# Minibinder variants against a Xanthomonadaceae HAD-IA family hydrolase

Target sequence: MIRAITLDLDDTLWPIAPVIERAEHAVQAYFAEYCPEVAKRFPITAMRALRERIAAQHPHLSHDFSEQRRLSLRAALDACAAPHAHLEPAFEAFFSARNQVELYPDSEAALRLLAARFPLAALTNGNADLGRIGLAEWFCFSLGAREHGAPKPVASIFLAACDRLNTAPEYTLHVGDDPWLDVEGARAAGLRTCWINRHNSAWPATLPPPDWQVDSLDKLHALLQPSQADYA

Starting binder, 73 residues: FLERARLLLTDGHWDKFKLRVQHAKDTYLERLEELERSGLGGDPKAVQEATRHHRAALAEVMEVFEKDLAEAQ

Backbone model:
């Protein structure tokens, strides 16, 4: 019996790769206009390499993608002796574009169906801003890895969401697309699990199976309360 | 190989790959520590089985990573 739902965001409600690519281009466009030497020295591939160096130098920030982004932008400005006043506008160019998502066709209907029956919480390793995206109304709260101090699949982030929902883990369903980070992470923390398999992928043989799986999120609603209708 | 792969993948795909690899390593370590606590840490068959399962888990993580790389190219 499910009493509450935690829901992954990136790649569950919208594909994230094209969004991040556009956000990278938005930063490049900002630098091309205001700091041309930064744009020239740090094309997108160089920025990716720089971000990886920053991540390696700051392992304590593995849960804070926004701070990693800021440090990378600061390093690019420093390398070109460009004014640090450009840091926050460059970050905002990225962050604004990062929150301009294109929902999967089933996402909004699924949120409406699930929120009518269950308290929902967002549970994400990313830095999506549900207010900017326009989806905050469906969720009781959003809990991110930065805010919590550790990412999925660490058990504490799942358990913190359960506490805020006032629901024991065994009555809380976590829904996500990642077999390891979402499904196995939630199972190991004692939650019930649903895998949203958007790409017709095989379930990894080395992992225990999810409690439920769906190929579109709007199908989940009908699976959660097998009732007298099972005999109709 | 990984340095070049990093340049082809968005942060979203790359960050997930790193976390999946870390999870596999943590799971392996937890299993090895369980064997030690149960007195089987010196049993070659038990350790070999744990290692075999770990390598299979990593292979599955790598399969998804290679698919992401192929799509990025």
């Amino acid at each position: 019996m499910i009493r509450a739902i935690t829901l992954d965001l990136d790649d569950t409600l919208w594909p994230i790769a094209p969004v991040i690519e556009r956000a990278e281009h938005a930063v490049q466009a900002y630098f091309a206009e205001y700091c041309p030497e930064v744009a020239k020295r740090f094309p997108i591939t160089a920025m990716r390499a720089l971000r990886e160096r920053i991540a390696a130098q700051h392992p304590h920030l593995s849960h804070d993608f926004s701070e990693q982004r800021r440090l990378s932008l600061r390093a690019a400005l420093d390398a070109c002796a460009a004014p640090h006043a450009h840091l926050e506008p460059a970050f905002e160019a990225f962050f604004s574009a990062r929150n301009q998502v294109e929902l999967y066709p089933d996402s909004e209907a699924a949120l409406r169906l699930l929120a009518a029956r269950f308290p929902l919480a967002a549970l994400t390793n990313g830095n999506a801003d549900l207010g900017r995206i326009g989806l905050a109304e469906w969720f009781c709260f959003s809990l991110g890895a930065r805010e919590h101090g550790a990412p999925k699949p660490v058990a504490s982030i799942f358990l913190a969401a359960c506490d805020r929902l006032n629901t024991a883990p065994e009555y809380t369903l976590h829904v996500g697309d990642d077999p390891w980070l979402d499904v196995e992470g939630a199972r190991a923390a004692g939650l019930r699990t649903c895998w949203i398999n958007r790409h017709n992928s095989a379930w990894p043989a080395t992992l225990p199976p999810p409690d439920w799986q769906v190929d579109s999120l709007d199908k989940l609603h009908a699976l959660l309360q097998p009732s007298q209708a099972d005999y109709a | 190989f990984l340095e070049r792969a990093r340049l082809l993948l968005t942060d979203g795909h790359w960050d997930k790959f790193k976390l999946r690899v870390q999870h596999a390593k943590d799971t392996y370590l937890e299993r090895l520590e369980e064997l030690e606590r149960s007195g089987l840490g010196g049993d070659p068959k038990a350790v070999q089985e744990a290692t075999r399962h770990h390598r299979a888990a990593l292979a599955e993580v790598m399969e998804v990573f290679e698919k992401d790389l192929a799509e990025a190219q």

The site on the hydrolase has a charged side, with Arg48, Arg51, Glu52 and Arg69 near the nonpolar Ile16 and Ile20. The binder meets it with helix 1, the following loop and the start of helix 2. Further along, helix 2 reaches the target's loop aspartates Asp11, Asp177 and Asp178, as well as Trp180 and Leu181. Helix 3 lies against target Trp180 and the loop from Pro204 to Thr206.

All structures and binding effects here are model predictions, and experiments might show otherwise.

## 1. T10K/K16H

The interface after T10K/K16H is predicted to be far less stable than in the starting design. Before the edits, binder Thr10 sits in the loop against target Ala17, Ile20 and Glu21. Binder Lys16, in helix 2, forms salt bridges with target Asp11 and Asp177 and rests on Leu181.

The variant cannot be placed reliably on the target, so its contacts are unknown. A shorter, mostly neutral histidine probably serves the aspartates poorly, but the lysine at position 10 may also contribute. The start remains the running best.

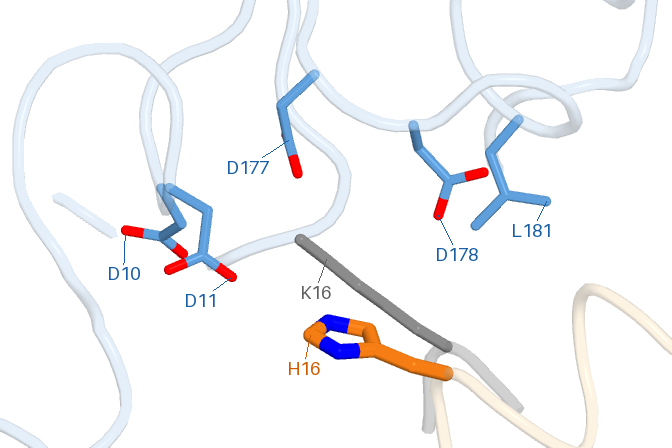
K16H laid onto the earlier pose near target Asp11, Asp177 and Leu181, with the old side chain gray, the new one orange and target residues blue. These views use one predicted model apiece and draw its polar contacts as dashes; some don't hold up in repeat predictions, and the text doesn't count them.

## 2. A57M/F65L

With A57M/F65L in place, the modelled binder engages the target far better than the running best does. Both positions are in helix 3. Binder Ala57 touches only target Thr206, whereas Met57 also reaches Trp180. Binder position 65 makes no lasting target contact as either residue. Elsewhere, binder Glu60 gains packing against target Trp180, and binder Leu7 leaves target Thr45.

A flexible, nonpolar methionine plausibly fills space beside the indole ring, although an effect of Leu65 on the binder's fold cannot be separated out. Both edits are carried forward.

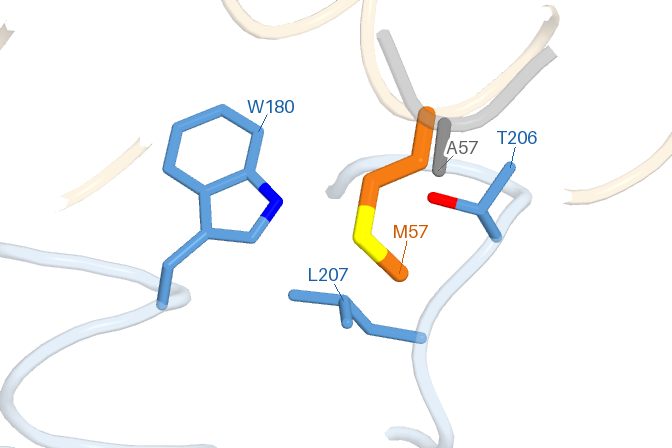
A57M beside target Trp180, Thr206 and Leu207.

## 3. L7N/W14R

L7N/W14R on the binder: predicted binding is sharply down against the running best. In helix 1, Asn7 keeps the backbone hydrogen bond to target Arg48 but gives up the leucine's packing on Ala49. In helix 2, Trp14 lies against target Glu52 and hydrogen-bonds to it. Arg14 instead bonds to the backbone of target Arg48, bringing positive charges together.

Lost packing and charge repulsion are both reasonable explanations, and neither edit can be singled out. Both are dropped.

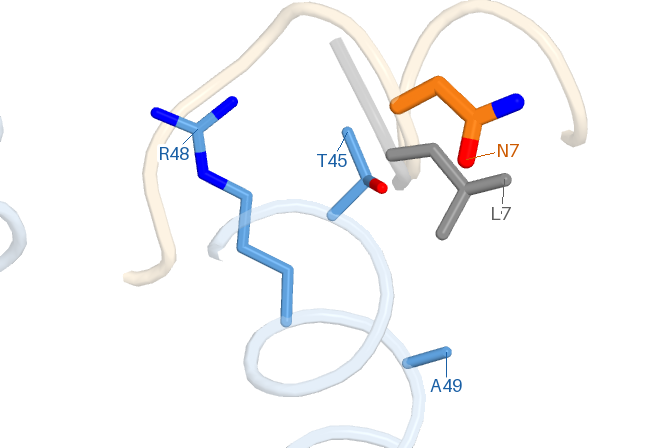
L7N beside target Thr45, Arg48 and Ala49.

## 4. G12D

Should G12D be made, recognition of the target is expected to improve. Binder Gly12, near the start of helix 2, only grazes target Ile16 and Ile20, while Asp12 packs against both. Hydrogen bonds also appear from the backbone of binder Leu8 to target Arg48, and from binder Lys67 to the backbone of target His199.

The gain comes despite the nearby negative charge of target Asp10 and the loss of binder Lys16's salt bridge to target Asp177. A short side chain may fill the gap usefully, and aspartate generally suits the first turn of a helix. G12D joins the running best.

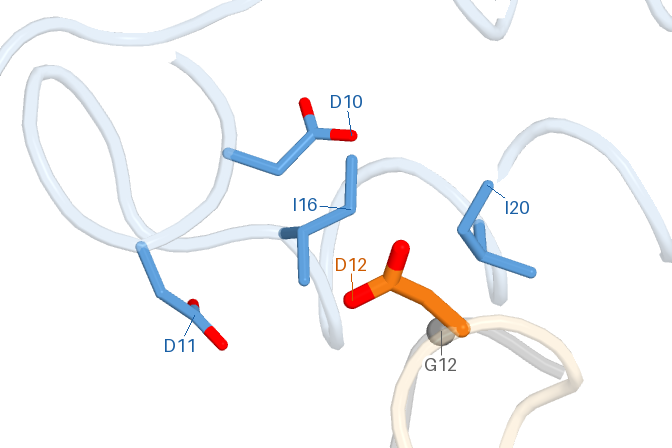
G12D among target Asp10, Asp11, Ile16 and Ile20.

## 5. R6M/D11T

R6M/D11T, applied to this binder, yields predicted binding about equal to the running best. In helix 1, Arg6 forms a salt bridge with target Glu52 but sits close to the positive Arg48 and Arg51. Met6 simply packs against target Ala49 and Glu52. Binder Asp11, in helix 2, pairs with target Arg51 and Arg69, whereas Thr11 offers only a hydrogen bond to Arg69.

Binder Asp11 also lies near target Glu24, so each edit removes repulsion along with attraction, and the effects may cancel. Neither edit is kept.

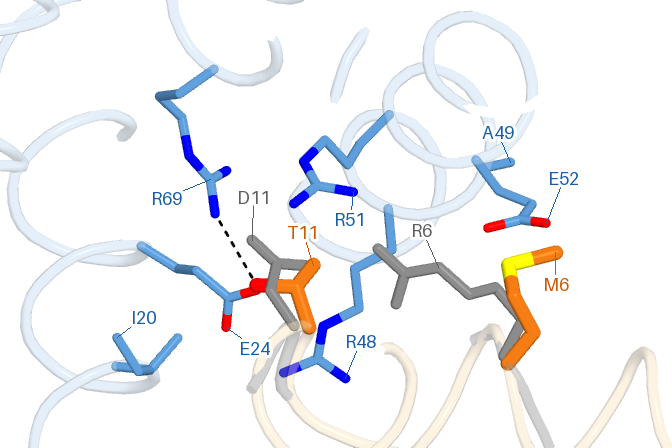
R6M/D11T with target Glu24, Arg48, Ala49, Arg51, Glu52 and Arg69.

## 6. R20Q

Predicted affinity for the R20Q variant falls steeply. Binder Arg20, in helix 2, forms a salt bridge with target Asp178 and lies along Trp180 and Leu181. With glutamine there, no trustworthy bound arrangement emerges.

This edit stands alone, so the loss belongs to position 20. Glutamine is shorter and neutral, which suggests that the site needs arginine's charge, its reach or both. Arg20 stays.

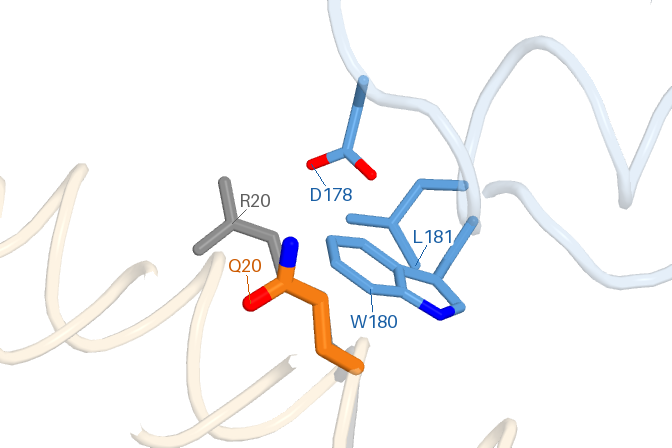
R20Q laid onto the earlier pose, with target Asp178, Trp180 and Leu181.

## 7. H13Y/E60I

The computed interface after H13Y/E60I is much less stable. In the running best, His13 of helix 2 hydrogen-bonds to target Asp11. Glu60 of helix 3 packs against target Trp180, Pro204 and Thr206, and hydrogen-bonds to the backbone of Ala205 and Thr206 and to the Thr206 side chain.

The variant's position on the target is uncertain. Isoleucine's side chain cannot make those hydrogen bonds, a likely cost, though the larger tyrosine may also fit badly. The pair is set aside.

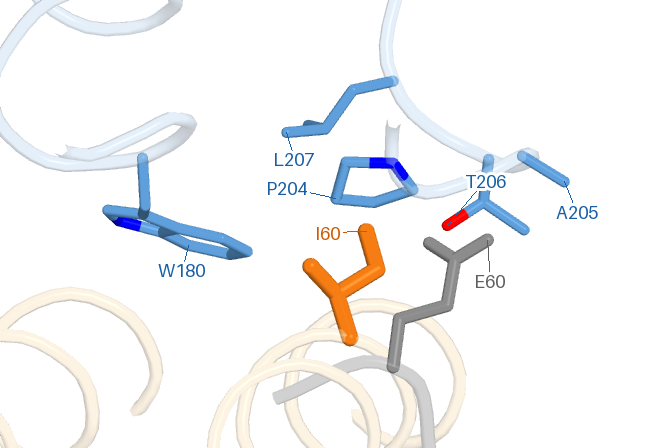
E60I with target Trp180, Pro204, Ala205 and Thr206.

## 8. K18R

With K18R in place, the target is predicted to be engaged about as well as by the running best. Lys18, in helix 2, has a salt bridge to target Glu52, which Arg18 hardly contacts. Binder Lys67 also loses its hydrogen bond to target His199. Neither interaction appears essential, perhaps in part because other binder residues still hold Glu52. Lys18 is retained.

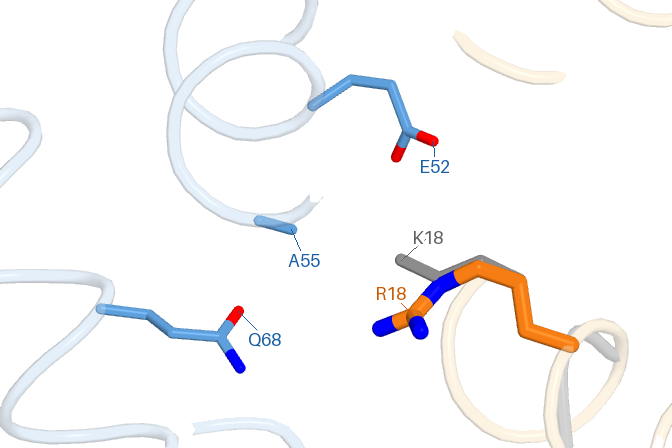
K18R near target Glu52, Ala55 and Gln68.

## 9. W14K

W14K on the binder: computed binding is down against the running best. The tryptophan's packing and hydrogen bond with target Glu52 disappear, and Lys14 only brushes Arg48 and Glu52. Binder Arg6 loses its salt bridge to Glu52, and binder His13 its hydrogen bond to target Asp11.

As with arginine in variant 3, a positive side chain here fails to pair with the glutamate. The broad, rigid indole probably fits better beside target Arg48 than another cation does. The edit is dropped.

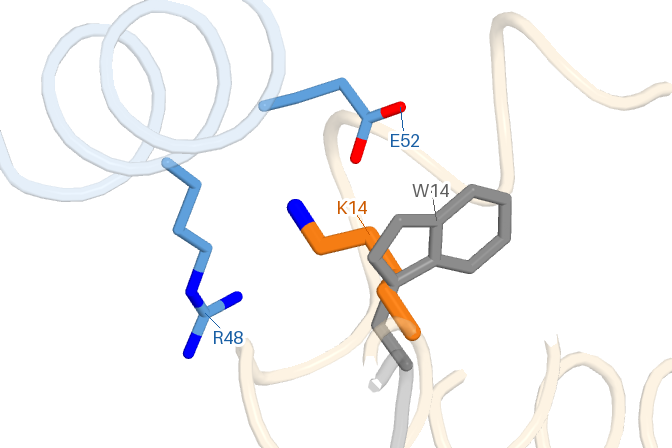
W14K beside target Arg48 and Glu52.

## 10. K18H/E60Y

Should K18H/E60Y be made, recognition is predicted to deteriorate greatly. Binder His18 replaces the salt bridge to target Glu52 with a hydrogen bond and packing. Binder Tyr60 keeps contact only with target Pro204, losing Trp180 and the hydrogen bonds to Ala205 and Thr206.

Variant 8 suggests that the Lys18 salt bridge is dispensable, so position 60 is the likelier cause, though it is not isolated. The running best is unchanged.

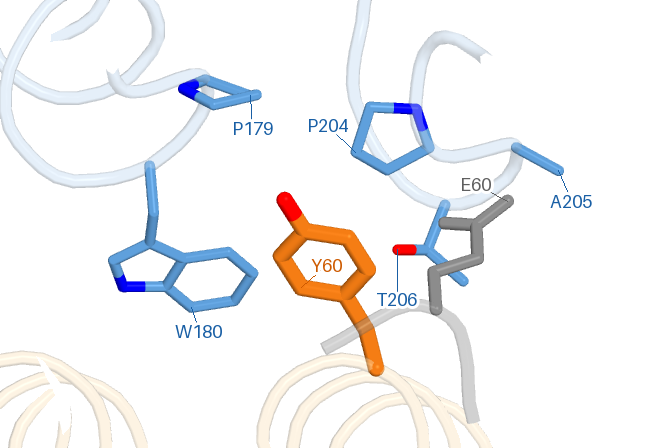
E60Y with target Trp180, Pro204, Ala205 and Thr206.

## 11. D12M/E71Y

D12M/E71Y yields a binder modelled as much looser than the running best. Binder Met12 keeps the packing on target Ile16 and Ile20, adds target Phe65 and removes the like charge near Asp10. In helix 3, Tyr71 settles against target His199, which Glu71 scarcely reaches. Binder Lys16 regains target Asp177.

These local contacts look favorable and do not explain the result. More distant losses may matter: binder Met57 leaves target Trp180, and binder His53 loses its hydrogen bond to the target's Thr206 backbone. Neither edit is kept.

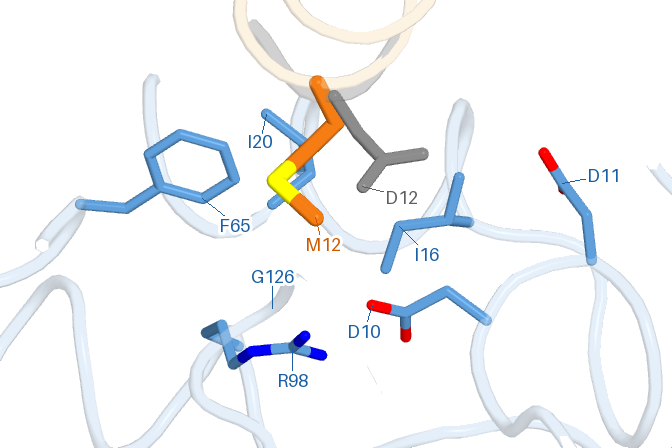
D12M among target Asp10, Ile16, Ile20 and Phe65.

## 12. T10V

Predicted affinity for the T10V variant stays about the same. In the binder's loop, valine touches target Ala17, Ile20 and Glu21 just as threonine does. The side chains have nearly the same branched shape, so shape seems to count for more than the hydroxyl. Thr10 is retained.

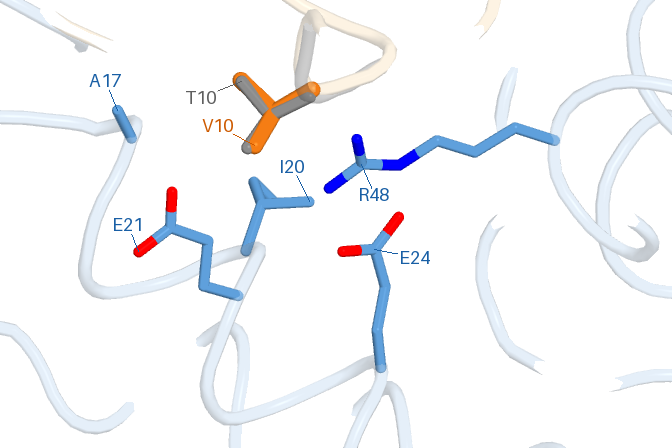
T10V against target Ala17, Ile20 and Glu21.

## 13. D12V/R20Y

The interface after D12V/R20Y is expected to be far less stable. Binder Val12 still packs against target Ile16 and Ile20, without a charge near Asp10. Binder Tyr20 still lies on target Trp180 and Leu181, but meets Asp178 through packing and a hydrogen bond instead of a salt bridge. Binder Arg6 loses its salt bridge to target Glu52, and binder Met57 again leaves target Trp180.

Together with R20Q, this points to a need for positive charge at position 20, although valine may share the cost. The pair is dropped.

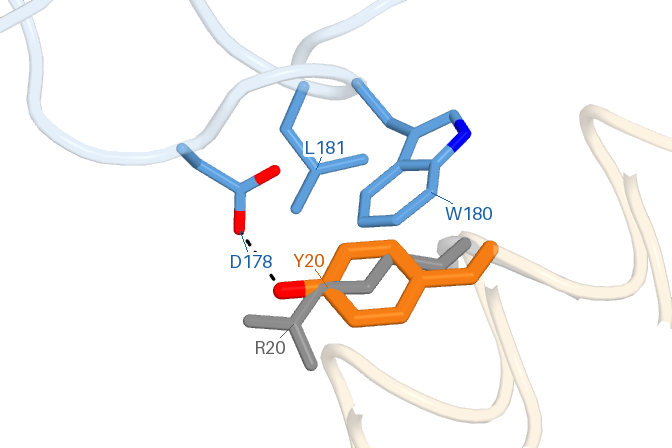
R20Y with target Asp178, Trp180 and Leu181.

## 14. R20M/M57E

With R20M/M57E in place, predicted engagement is far worse than for the running best. No dependable complex is obtained, so the explanation rests on the old contacts. Methionine at binder position 20 cannot form a salt bridge with target Asp178, and glutamate at 57 puts a charge where methionine packs against target Trp180 and Thr206. Either could be costly, and neither is carried forward.

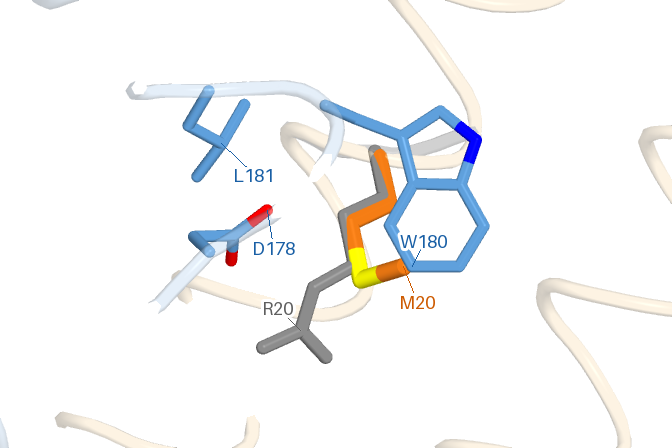
R20M laid onto the earlier pose, with target Asp178, Trp180 and Leu181.

## 15. L8Y

L8Y on the binder: modelled binding is essentially flat against the running best. Leu8, in helix 1, hydrogen-bonds to target Arg48 through its backbone. Tyr8 makes only glancing contact there, while binder Leu7 regains target Thr45. The side chain at position 8 seems to contribute little, and Leu8 stays.

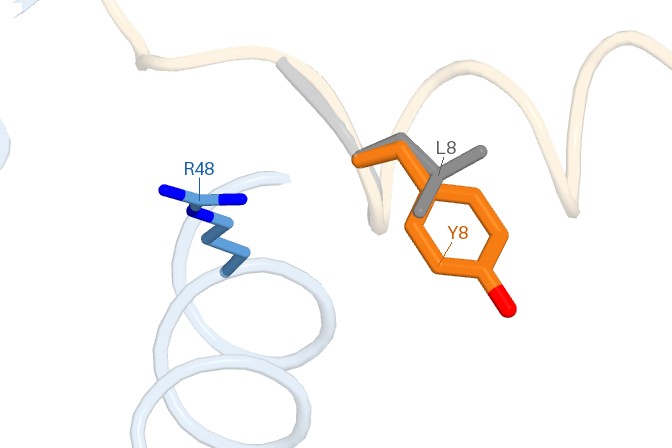
L8Y beside target Arg48.

## 16. R6K

Should R6K be made, recognition is predicted to continue much as before. Binder Lys6 packs against target Glu52 but lacks arginine's salt bridge to it and its hydrogen bond to the Arg48 backbone. It also avoids the close approach to the charges of target Arg48 and Arg51. As in variant 5, lost attraction and relieved repulsion may balance. Arg6 is retained.

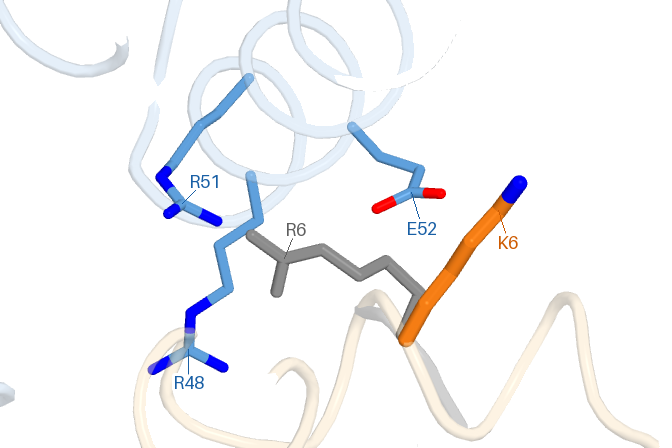
R6K with target Arg48, Arg51 and Glu52.

## The overall best design

The best design carries G12D/A57M/F65L and is predicted to bind far better than the start, with a confidently modelled interface.

Final sequence: FLERARLLLTDDHWDKFKLRVQHAKDTYLERLEELERSGLGGDPKAVQEATRHHRAMLAEVMEVLEKDLAEAQ

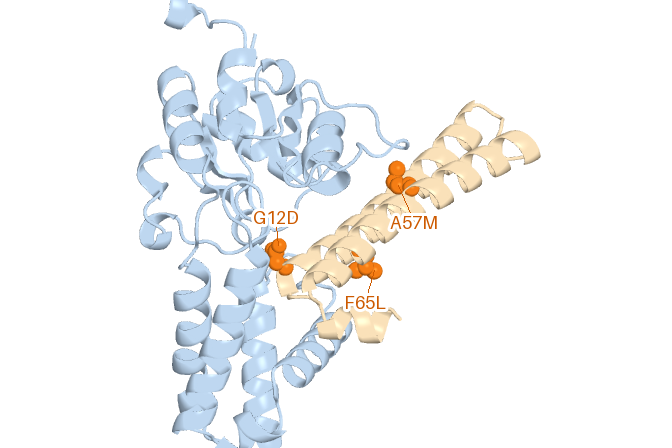
The final complex, with the target pale blue, the binder pale orange and the side chains changed by G12D/A57M/F65L as orange spheres.

## What this target wants from a binder

The predictions favor arginine at binder position 20, pairing with target Asp178 while lying on Trp180 and Leu181, and tryptophan at 14, against target Glu52. Single edits support both. At position 12, beside target Ile16 and Ile20, they prefer aspartate to glycine. Methionine and valine there appear only in paired edits that fare much worse.

On helix 3, the evidence comes from paired edits. It favors a nonpolar methionine at 57, introduced together with Leu65, to reach target Trp180, and a hydrogen-bond-accepting glutamate at 60 for target Ala205 and Thr206. Binder Lys16, facing target Asp11, is also probably worth keeping.

Binder positions 6, 8, 10, 11 and 18 each tolerate at least one substitution, even where a salt bridge is lost. The predictions argue against neutral replacements for Arg20, a cation at 14, and nonpolar or aromatic residues at 60. They also caution against counting added local packing as a gain when the binder's hold on target Trp180 and Thr206 loosens.